The target was 6,7-dimethyl-8-ribityllumazine synthase from Candidatus Falkowbacteria, an enzyme of riboflavin biosynthesis.

Target sequence: MKSNKKIKIAIVAANFYPGITGRLISGARTVLRTAGVLEKNITVQLVPGCFELPLACQKMAQRKTCDALIALGCAIRGETDHYTYIAQGMTHGIMDVMLKYDKPIGFGVILVDSRKLALARSGAKINYGAGAAQAALAILHNKE

Its site was a stretch of helical surface and adjoining loops, faced by the first and third helices of a 78-residue minibinder.

Starting binder: MTLEEKLKEASSLLKQLAKEFEQSFKGFIKELAAEKGLDPNDPEAIKKNLTPEDLANIADNFINFGIEVIAIIIQVFQ

Folding the sequences together gives this model.
Amino acid sequence: MKSNKKIKIAIVAANFYPGITGRLISGARTVLRTAGVLEKNITVQLVPGCFELPLACQKMAQRKTCDALIALGCAIRGETDHYTYIAQGMTHGIMDVMLKYDKPIGFGVILVDSRKLALARSGAKINYGAGAAQAALAILHNKE
Amino acid sequence: MTLEEKLKEASSLLKQLAKEFEQSFKGFIKELAAEKGLDPNDPEAIKKNLTPEDLANIADNFINFGIEVIAIIIQVFQ
């Protein structure tokens, strides 16, 4: 197994729902630590909402001290103004950053119709933050 | 690293984790109170209105915290 001790990961998390976002960050960190990524090499950057994720990801992705990113957040239809436009714009913008900088961005943004569904996707068994961290490491491990 | 250095590193990381958990859990309780139309600064009202599902979601927060604690200990002492 390759050592992950030198891998530097930026977690960029939209904190509109601090309780849900905290659960996502916890899931992502657990995966990273278990995989051997050192805590000193994990950066957590908070932004107010999902609309701010693409720019924050870009700022982290352009740094030489960032090998991969994990984008986290939550938007709930009916509680987030202009839900569809924010979700589409955010997802497109994050994709653009990943391809422009050729760096993995694990996508762990919960986009759901209810708080119950958001809690189910940020729990102890199913956690979109954990899945995003797994995806980022998998893609990073496959790079030449 | 010496044992003393490992103990200090683990203590520092656990203190930071506990601080982050406190902030996250406060946010979770505020979100829960808001969903129920309750004052987040009234713990008795919140306690009175917790459902079994609410308790399960609260428990998930503490399970995640515990798993993070274990992961830090394993990483530092390996």
């Amino acid at each position: 197994m390759k050592s992950n001790k030198k891998i530097k990961i930026a977690i960029v998390a939209a904190n509109f729902y601090p309780g849900i976002t905290g659960r996502l960050i916890s899931g992502a960190r657990t995966v990273l630590r278990t995989a051997g990524v050192l805590e000193k090499n994990i950066t957590v950057q908070l932004v107010p909402g999902c609309f701010e994720l693409p720019l924050a990801c870009q700022k982290m992705a352009q740094r030489k001290t960032c090998d991969a990113l994990i984008a986290l957040g939550c938007a709930i239809r009916g509680e987030t103004d202009h839900y569809t436009y924010i979700a589409q714009g955010m997802t497109h913008g994050i994709m653009d950053v990943m391809l422009k900088y050729d760096k993995p961005i694990g996508f762990g943004v919960i986009l759901v119709d209810s708080r119950k569904l958001a809690l189910a996707r940020s729990g102890a068994k199913i956690n979109y933050g954990a899945g995003a961290a797994q995806a980022a490491l998998a893609i990073l491990h496959n790079k030449e | 690293m010496t044992l003393e250095e490992k103990l200090k590193e683990a203590s520092s990381l656990l203190k930071q984790l506990a601080k982050e958990f406190e902030q996250s859990f406060k946010g979770f309780i505020k979100e829960l109170a808001a969903e129920k139309g309750l004052d987040p600064n009234d713990p008795e009202a919140i306690k009175k209105n917790l459902t079994p599902e609410d308790l399960a979601n609260i428990a998930d927060n503490f399970i995640n915290f515990g798993i993070e604690v274990i992961a830090i200990i394993i990483q530092v002492f390996q």

One side of the site ran from Y17 to E39, including R23, R29 and R33; the other ran from R115 to N127. All structures and outcomes here were computed predictions, not laboratory measurements. Each variant was made by mutating the best binder so far, the incumbent, and was compared with it.

The first variant, E20L with E53L, was expected to weaken the complex. Binder E20 in helix 1 had formed a salt bridge with target R29, and E53 in helix 3 had rested against target K116. Leucines offer these basic residues no opposite charge, a possible reason that no reliable pose emerged.

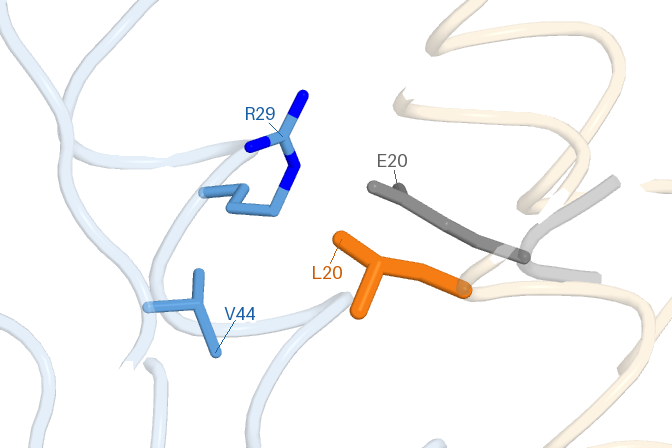
E20L near target R29 and V44, with the old side chain gray, the new one orange and target residues blue. Each close-up shows one of several predicted models, with close polar atoms joined by dashes; only those that persist from model to model count as bonds in the text.

According to the structural model, E31Y, N64V and E68L together greatly decreased binding. Binder E31 had hydrogen-bonded to the backbone of target G19 and I20 and paired with R115, while E68 had engaged target S26 and R33. N64 had only grazed the surface. The variant could not be placed with confidence, plausibly because both carboxylates were gone.

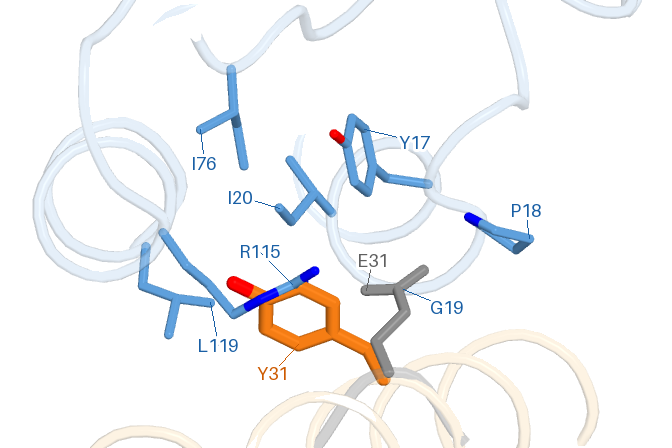
E31Y, overlaid on the incumbent's pose, near target Y17, G19, I20 and R115.

Against the target, the N64Q form was predicted to perform better than the incumbent. From helix 3, the glutamine hydrogen-bonded to target N127 and the S122 backbone and lay against G123 and A124, although binder E31 lost its packing on target G19. One extra methylene apparently brought the amide within reach of a loop that asparagine had only brushed. This became the incumbent.

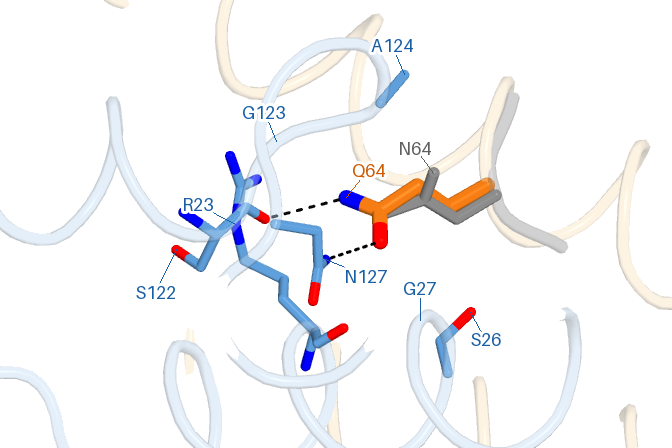
N64Q beside target S122, G123, A124 and N127.

S12E with S24T, both in helix 1, was expected to strengthen the complex greatly. Position 12 made no lasting contact before or after, but T24 settled against target G19 and G22, which serine had scarcely reached. Glycines leave room for threonine's added methyl, though neither mutation was tested alone. Binder D60 also gained a hydrogen bond to the target A124 backbone, while F28, N57 and N61 lost some contact with target R23. Both mutations were carried forward.

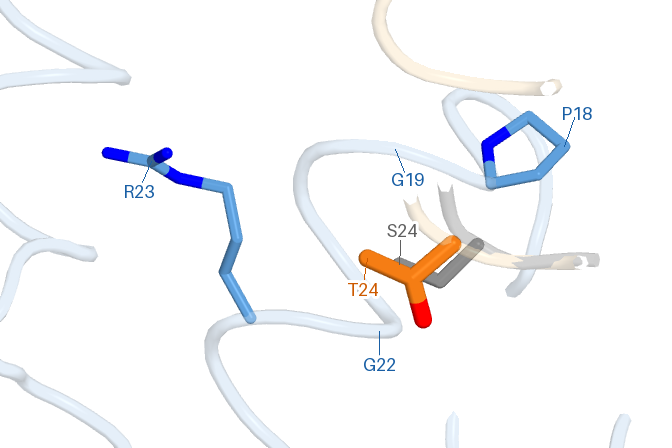
S24T beside target P18, G19, G22 and R23.

In the structural model, E20R, Q64K and I72V sharply decreased binding, leaving no dependable pose. The mutations put a positive charge where the binder had paired with target R29, removed the amide that bonded to target S122 and N127, and shortened the side chain resting on target R33. Any of these could have contributed.

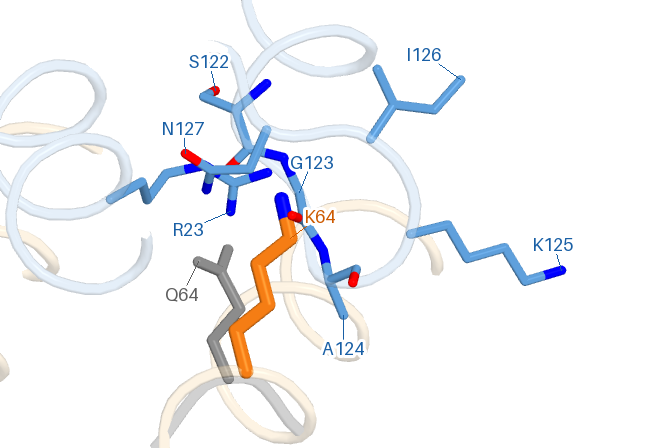
Q64K, overlaid on the incumbent's pose, near target S122, A124 and N127.

The L13D, F28Y and N57D form was predicted to perform worse than the incumbent. In helix 1, D13 stayed against target E39 and gained a salt bridge with R33, while Y28 kept its contact with target L119 but lost a backbone hydrogen bond to R115. D57 in helix 3 largely let go of target L119, and binder E31 and E53 also lost contacts. The new salt bridge apparently did not make up for these losses.

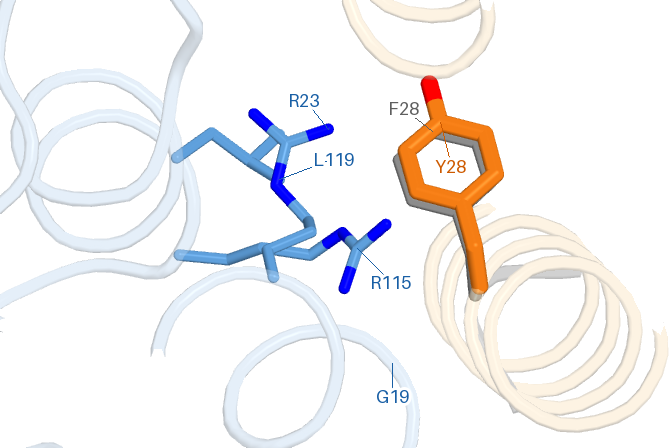
F28Y near target R23, R115 and L119.

G27N, Q64H and E68Y were expected to weaken the complex severely. Binder G27 had sat just off target P18 and G19, while Q64 and E68 had hydrogen-bonded to the target's S122 loop and S26, respectively. Rigid rings may have been unable to reproduce those bonds, but no trustworthy pose was available to show it.

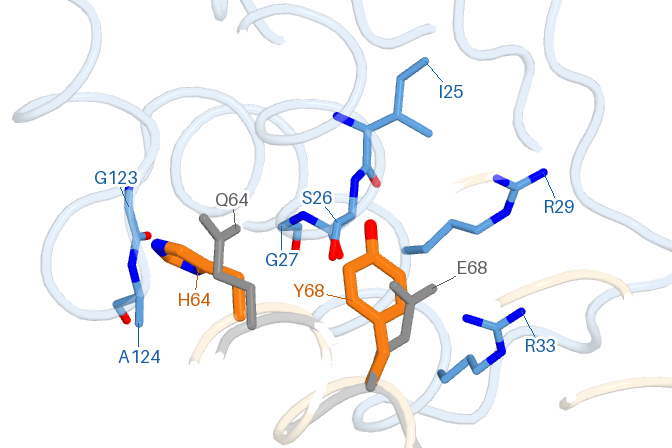
E68Y and Q64H, overlaid on the incumbent's pose, near target S26, R29, R33 and A124.

According to the model, G27T, F28K and Q64S greatly decreased binding, and the binder's position became uncertain. Lysine replaced the ring lying on target L119 and brought a positive charge near target R115. Serine at 64 was probably too short to span the glutamine's contacts.

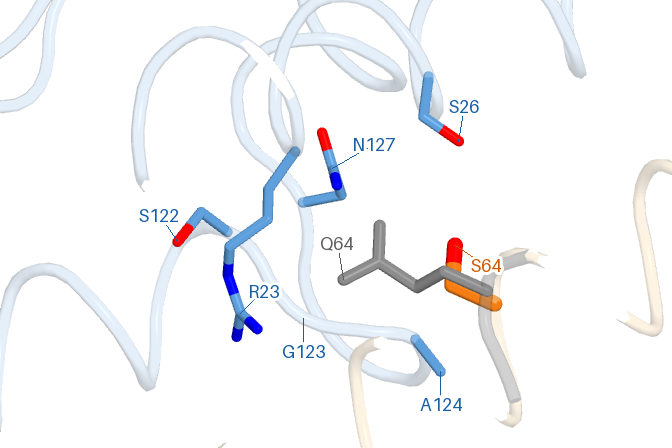
Q64S, overlaid on the incumbent's pose, near target S122, A124 and N127.

Against the target, the N57W, D60L and E68N form was predicted to fare far worse than the incumbent. It put a bulky ring where the binder had touched target L119, and stripped two negative charges from helix 3, including D60, the partner of target R23. No convincing pose remained on this arginine-rich surface.

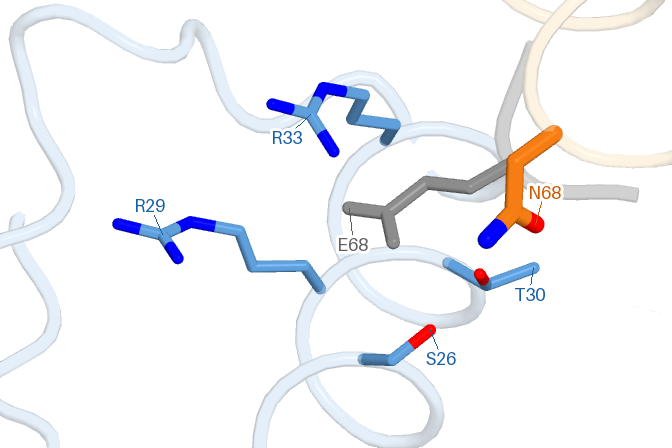
E68N, overlaid on the incumbent's pose, near target S26, R29 and R33.

F28S with E31P was expected to leave the complex much weaker. Serine gave up the ring that covered target L119, and proline could neither pair with target R115 nor replace the bonds to the G19 and I20 backbone. Proline may also have distorted helix 1, though the pose was too uncertain to tell.

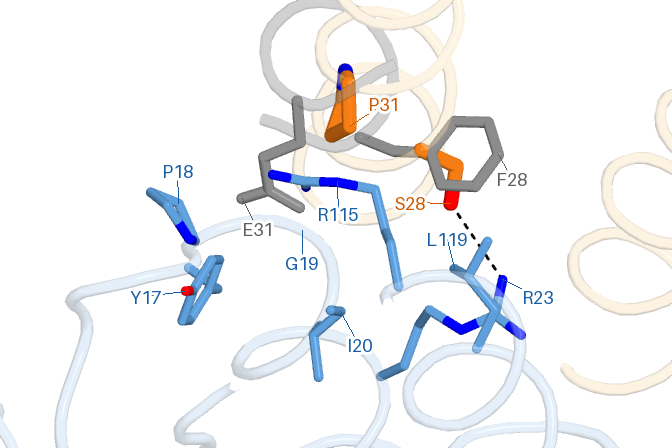
E31P and F28S near target G19, I20, R115 and L119.

The structural model had E20R, E31I and N57Q decreasing binding steeply, with no settled pose. Binder position 57 had touched target L119, and its mutation kept the amide. The other two removed the acidic partners of target R29 and R115, which seemed the likelier cause.

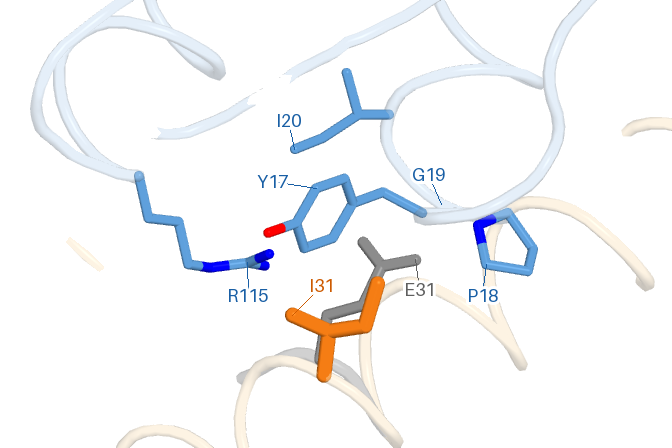
E31I, overlaid on the incumbent's pose, near target Y17, G19, I20 and R115.

The L50I, N57Q and Q75N form was predicted to outperform the incumbent. Position 50, in a binder loop, stayed clear of the target. Q57 kept the contact with target L119 and added a hydrogen bond to R23, while N75, near the end of helix 3, preserved the bonds to the target R33 and V37 backbone. Binder E68 and A71 gained packing against target R33 and T30, respectively. The longer reach at 57 may have helped, but the credit could not be divided. All three were carried forward.

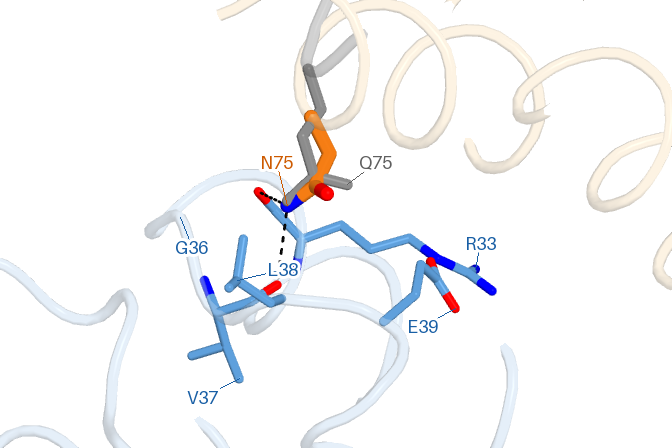
Q75N beside target R33, V37, L38 and E39.

I72R was expected to weaken the complex greatly. The isoleucine in helix 3 had rested on target R33; the arginine instead formed a salt bridge with target E39 and came close to the like charge of R29. The bridge between binder E20 and target R29 disappeared, as did packing by binder L32 and E68. Repulsion and the lost contacts probably outweighed the new ion pair.

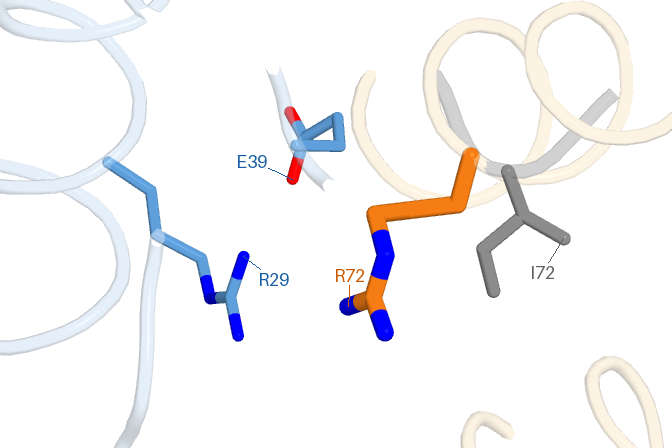
I72R near target R29 and E39, with the old binder laid onto the new pose.

According to the model, F28L, L32N and A71V markedly decreased binding, and no reliable pose was found. In helix 1, F28 had lain on target L119 and L32 on R115; in helix 3, A71 had fitted against target T30 and R33. Less nonpolar surface at the first two positions, or crowding at the third, might have been responsible.

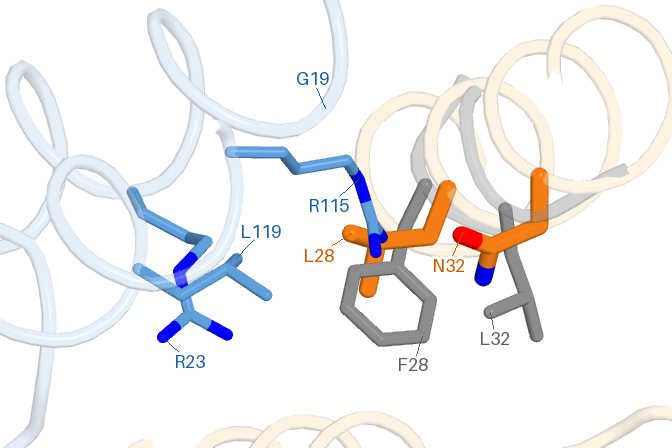
F28L and L32N, overlaid on the incumbent's pose, near target R115 and L119.

Against the target, the D60H form was predicted to perform far worse than the incumbent. The aspartate had paired with target R23, lain against G123 and A124, and hydrogen-bonded to the A124 backbone. This mutation alone was enough to lose a dependable pose, suggesting that a larger, mostly neutral ring could not stand in for the compact carboxylate.

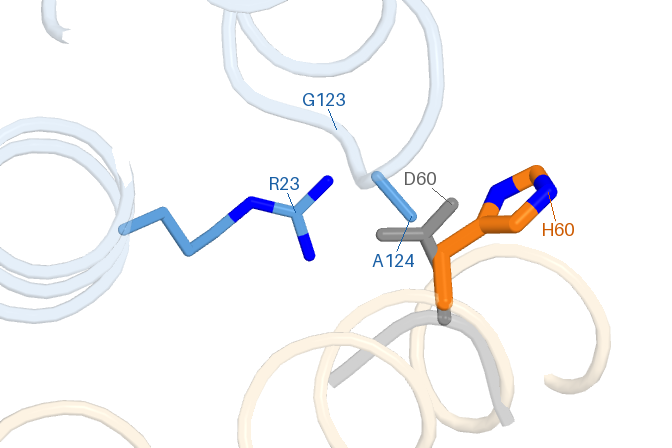
D60H, overlaid on the incumbent's pose, near target R23, G123 and A124.

G27Q, N61W and E68W were expected to weaken the complex substantially. Binder N61 had hydrogen-bonded to target R23, and E68 by now bridged target R29 and R33 as well as bonding to S26. All three mutations added bulk, and the tryptophans displaced well-matched polar groups, which may explain why the binder could not be placed.

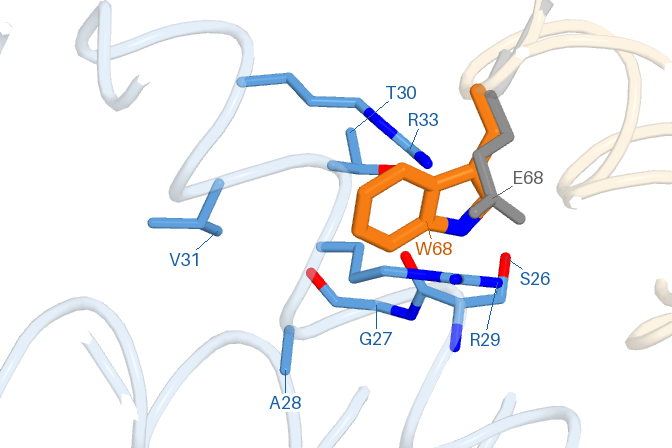
E68W, overlaid on the incumbent's pose, near target S26, R29, T30 and R33.

In the structural model, E31D, L32K and Q64A greatly decreased binding, with no credible pose. Aspartate kept the charge but shortened the reach toward the target G19 and I20 backbone. Lysine put a positive charge beside target R115, and alanine had no amide for target S122 and N127.

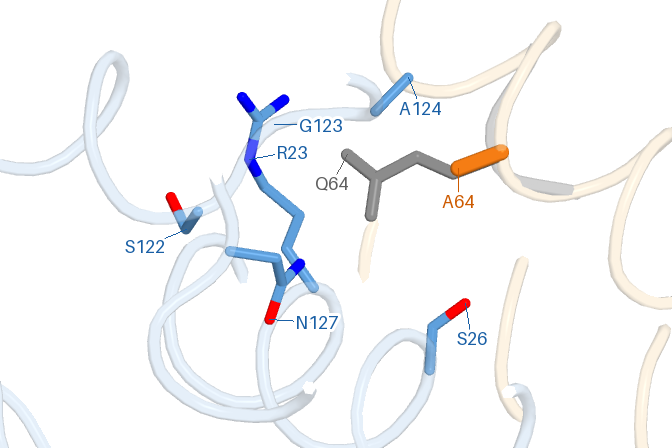
Q64A, overlaid on the incumbent's pose, near target S122, A124 and N127.

The L13I and Q64N form was predicted to do worse than the incumbent. I13 touched target E39 just as leucine had. N64 touched target A124 and bonded to its backbone, but no longer engaged S122, G123 or N127. This agreed with the earlier single mutation at 64, where the longer amide was favored.

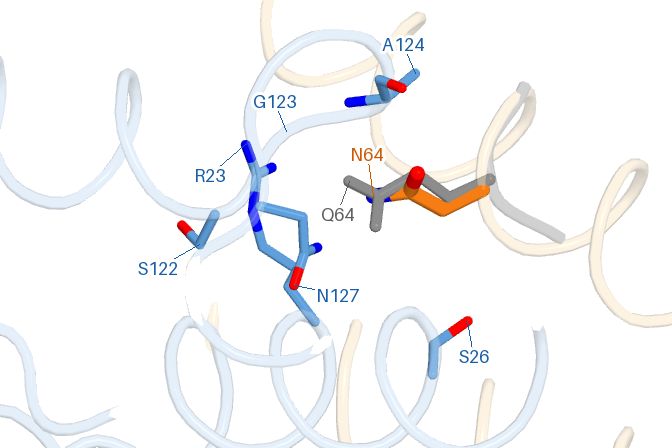
Q64N beside target S122, G123, A124 and N127.

A10L, L13D and T24S were expected to leave the complex far weaker. Binder A10 had made no lasting contact, D13 put an acid where leucine had touched target E39, and S24 lacked the methyl of the threonine that had met target G19 and G22. With no firm pose, these effects could not be separated.

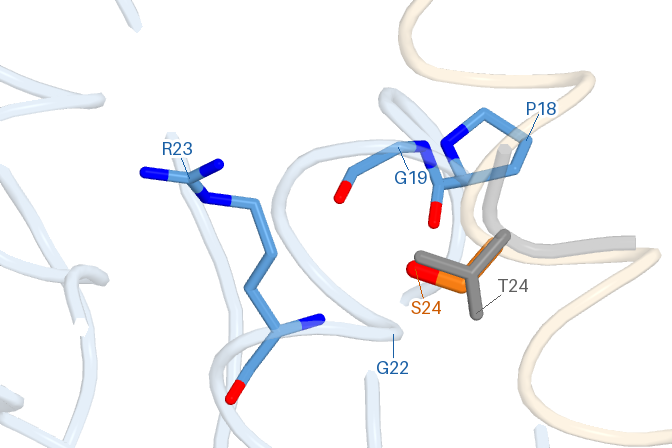
T24S, overlaid on the incumbent's pose, near target P18, G19 and G22.

The best design overall therefore carried S12E, S24T, L50I, N57Q, N64Q and Q75N. It was predicted to bind far better than the starting binder, and its interface was modelled with confidence.

Final binder: MTLEEKLKEASELLKQLAKEFEQTFKGFIKELAAEKGLDPNDPEAIKKNITPEDLAQIADNFIQFGIEVIAIIINVFQ

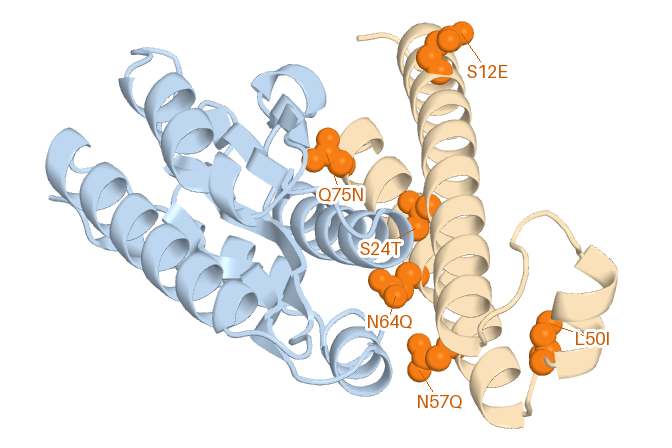
The final complex, with the target pale blue, the binder pale orange and side chains that differ from the start as orange spheres.

The predictions favored a binder that met this basic surface with acids: D60 for target R23, E20 and E68 for R29 and R33, E35 for R115 and E53 for K116. They also favored polar groups of the right reach, with binder E31 at the target G19 and I20 backbone, Q64 at S122 and N127, Q57 and N61 at R23, and N75 at the R33 and V37 backbone. Close packing came from binder T24 on the target's glycines, F28 on L119, L32 on R115, and A71 and I72 on R33.

Single mutations supported only the preferences at 60, 64 and 72; the rest were inferred from contacts and combined mutations. The predictions argued against trading interface acids for hydrophobic or bulky side chains, shortening Q64, and bringing positive charge near the target's arginines, even to gain a salt bridge.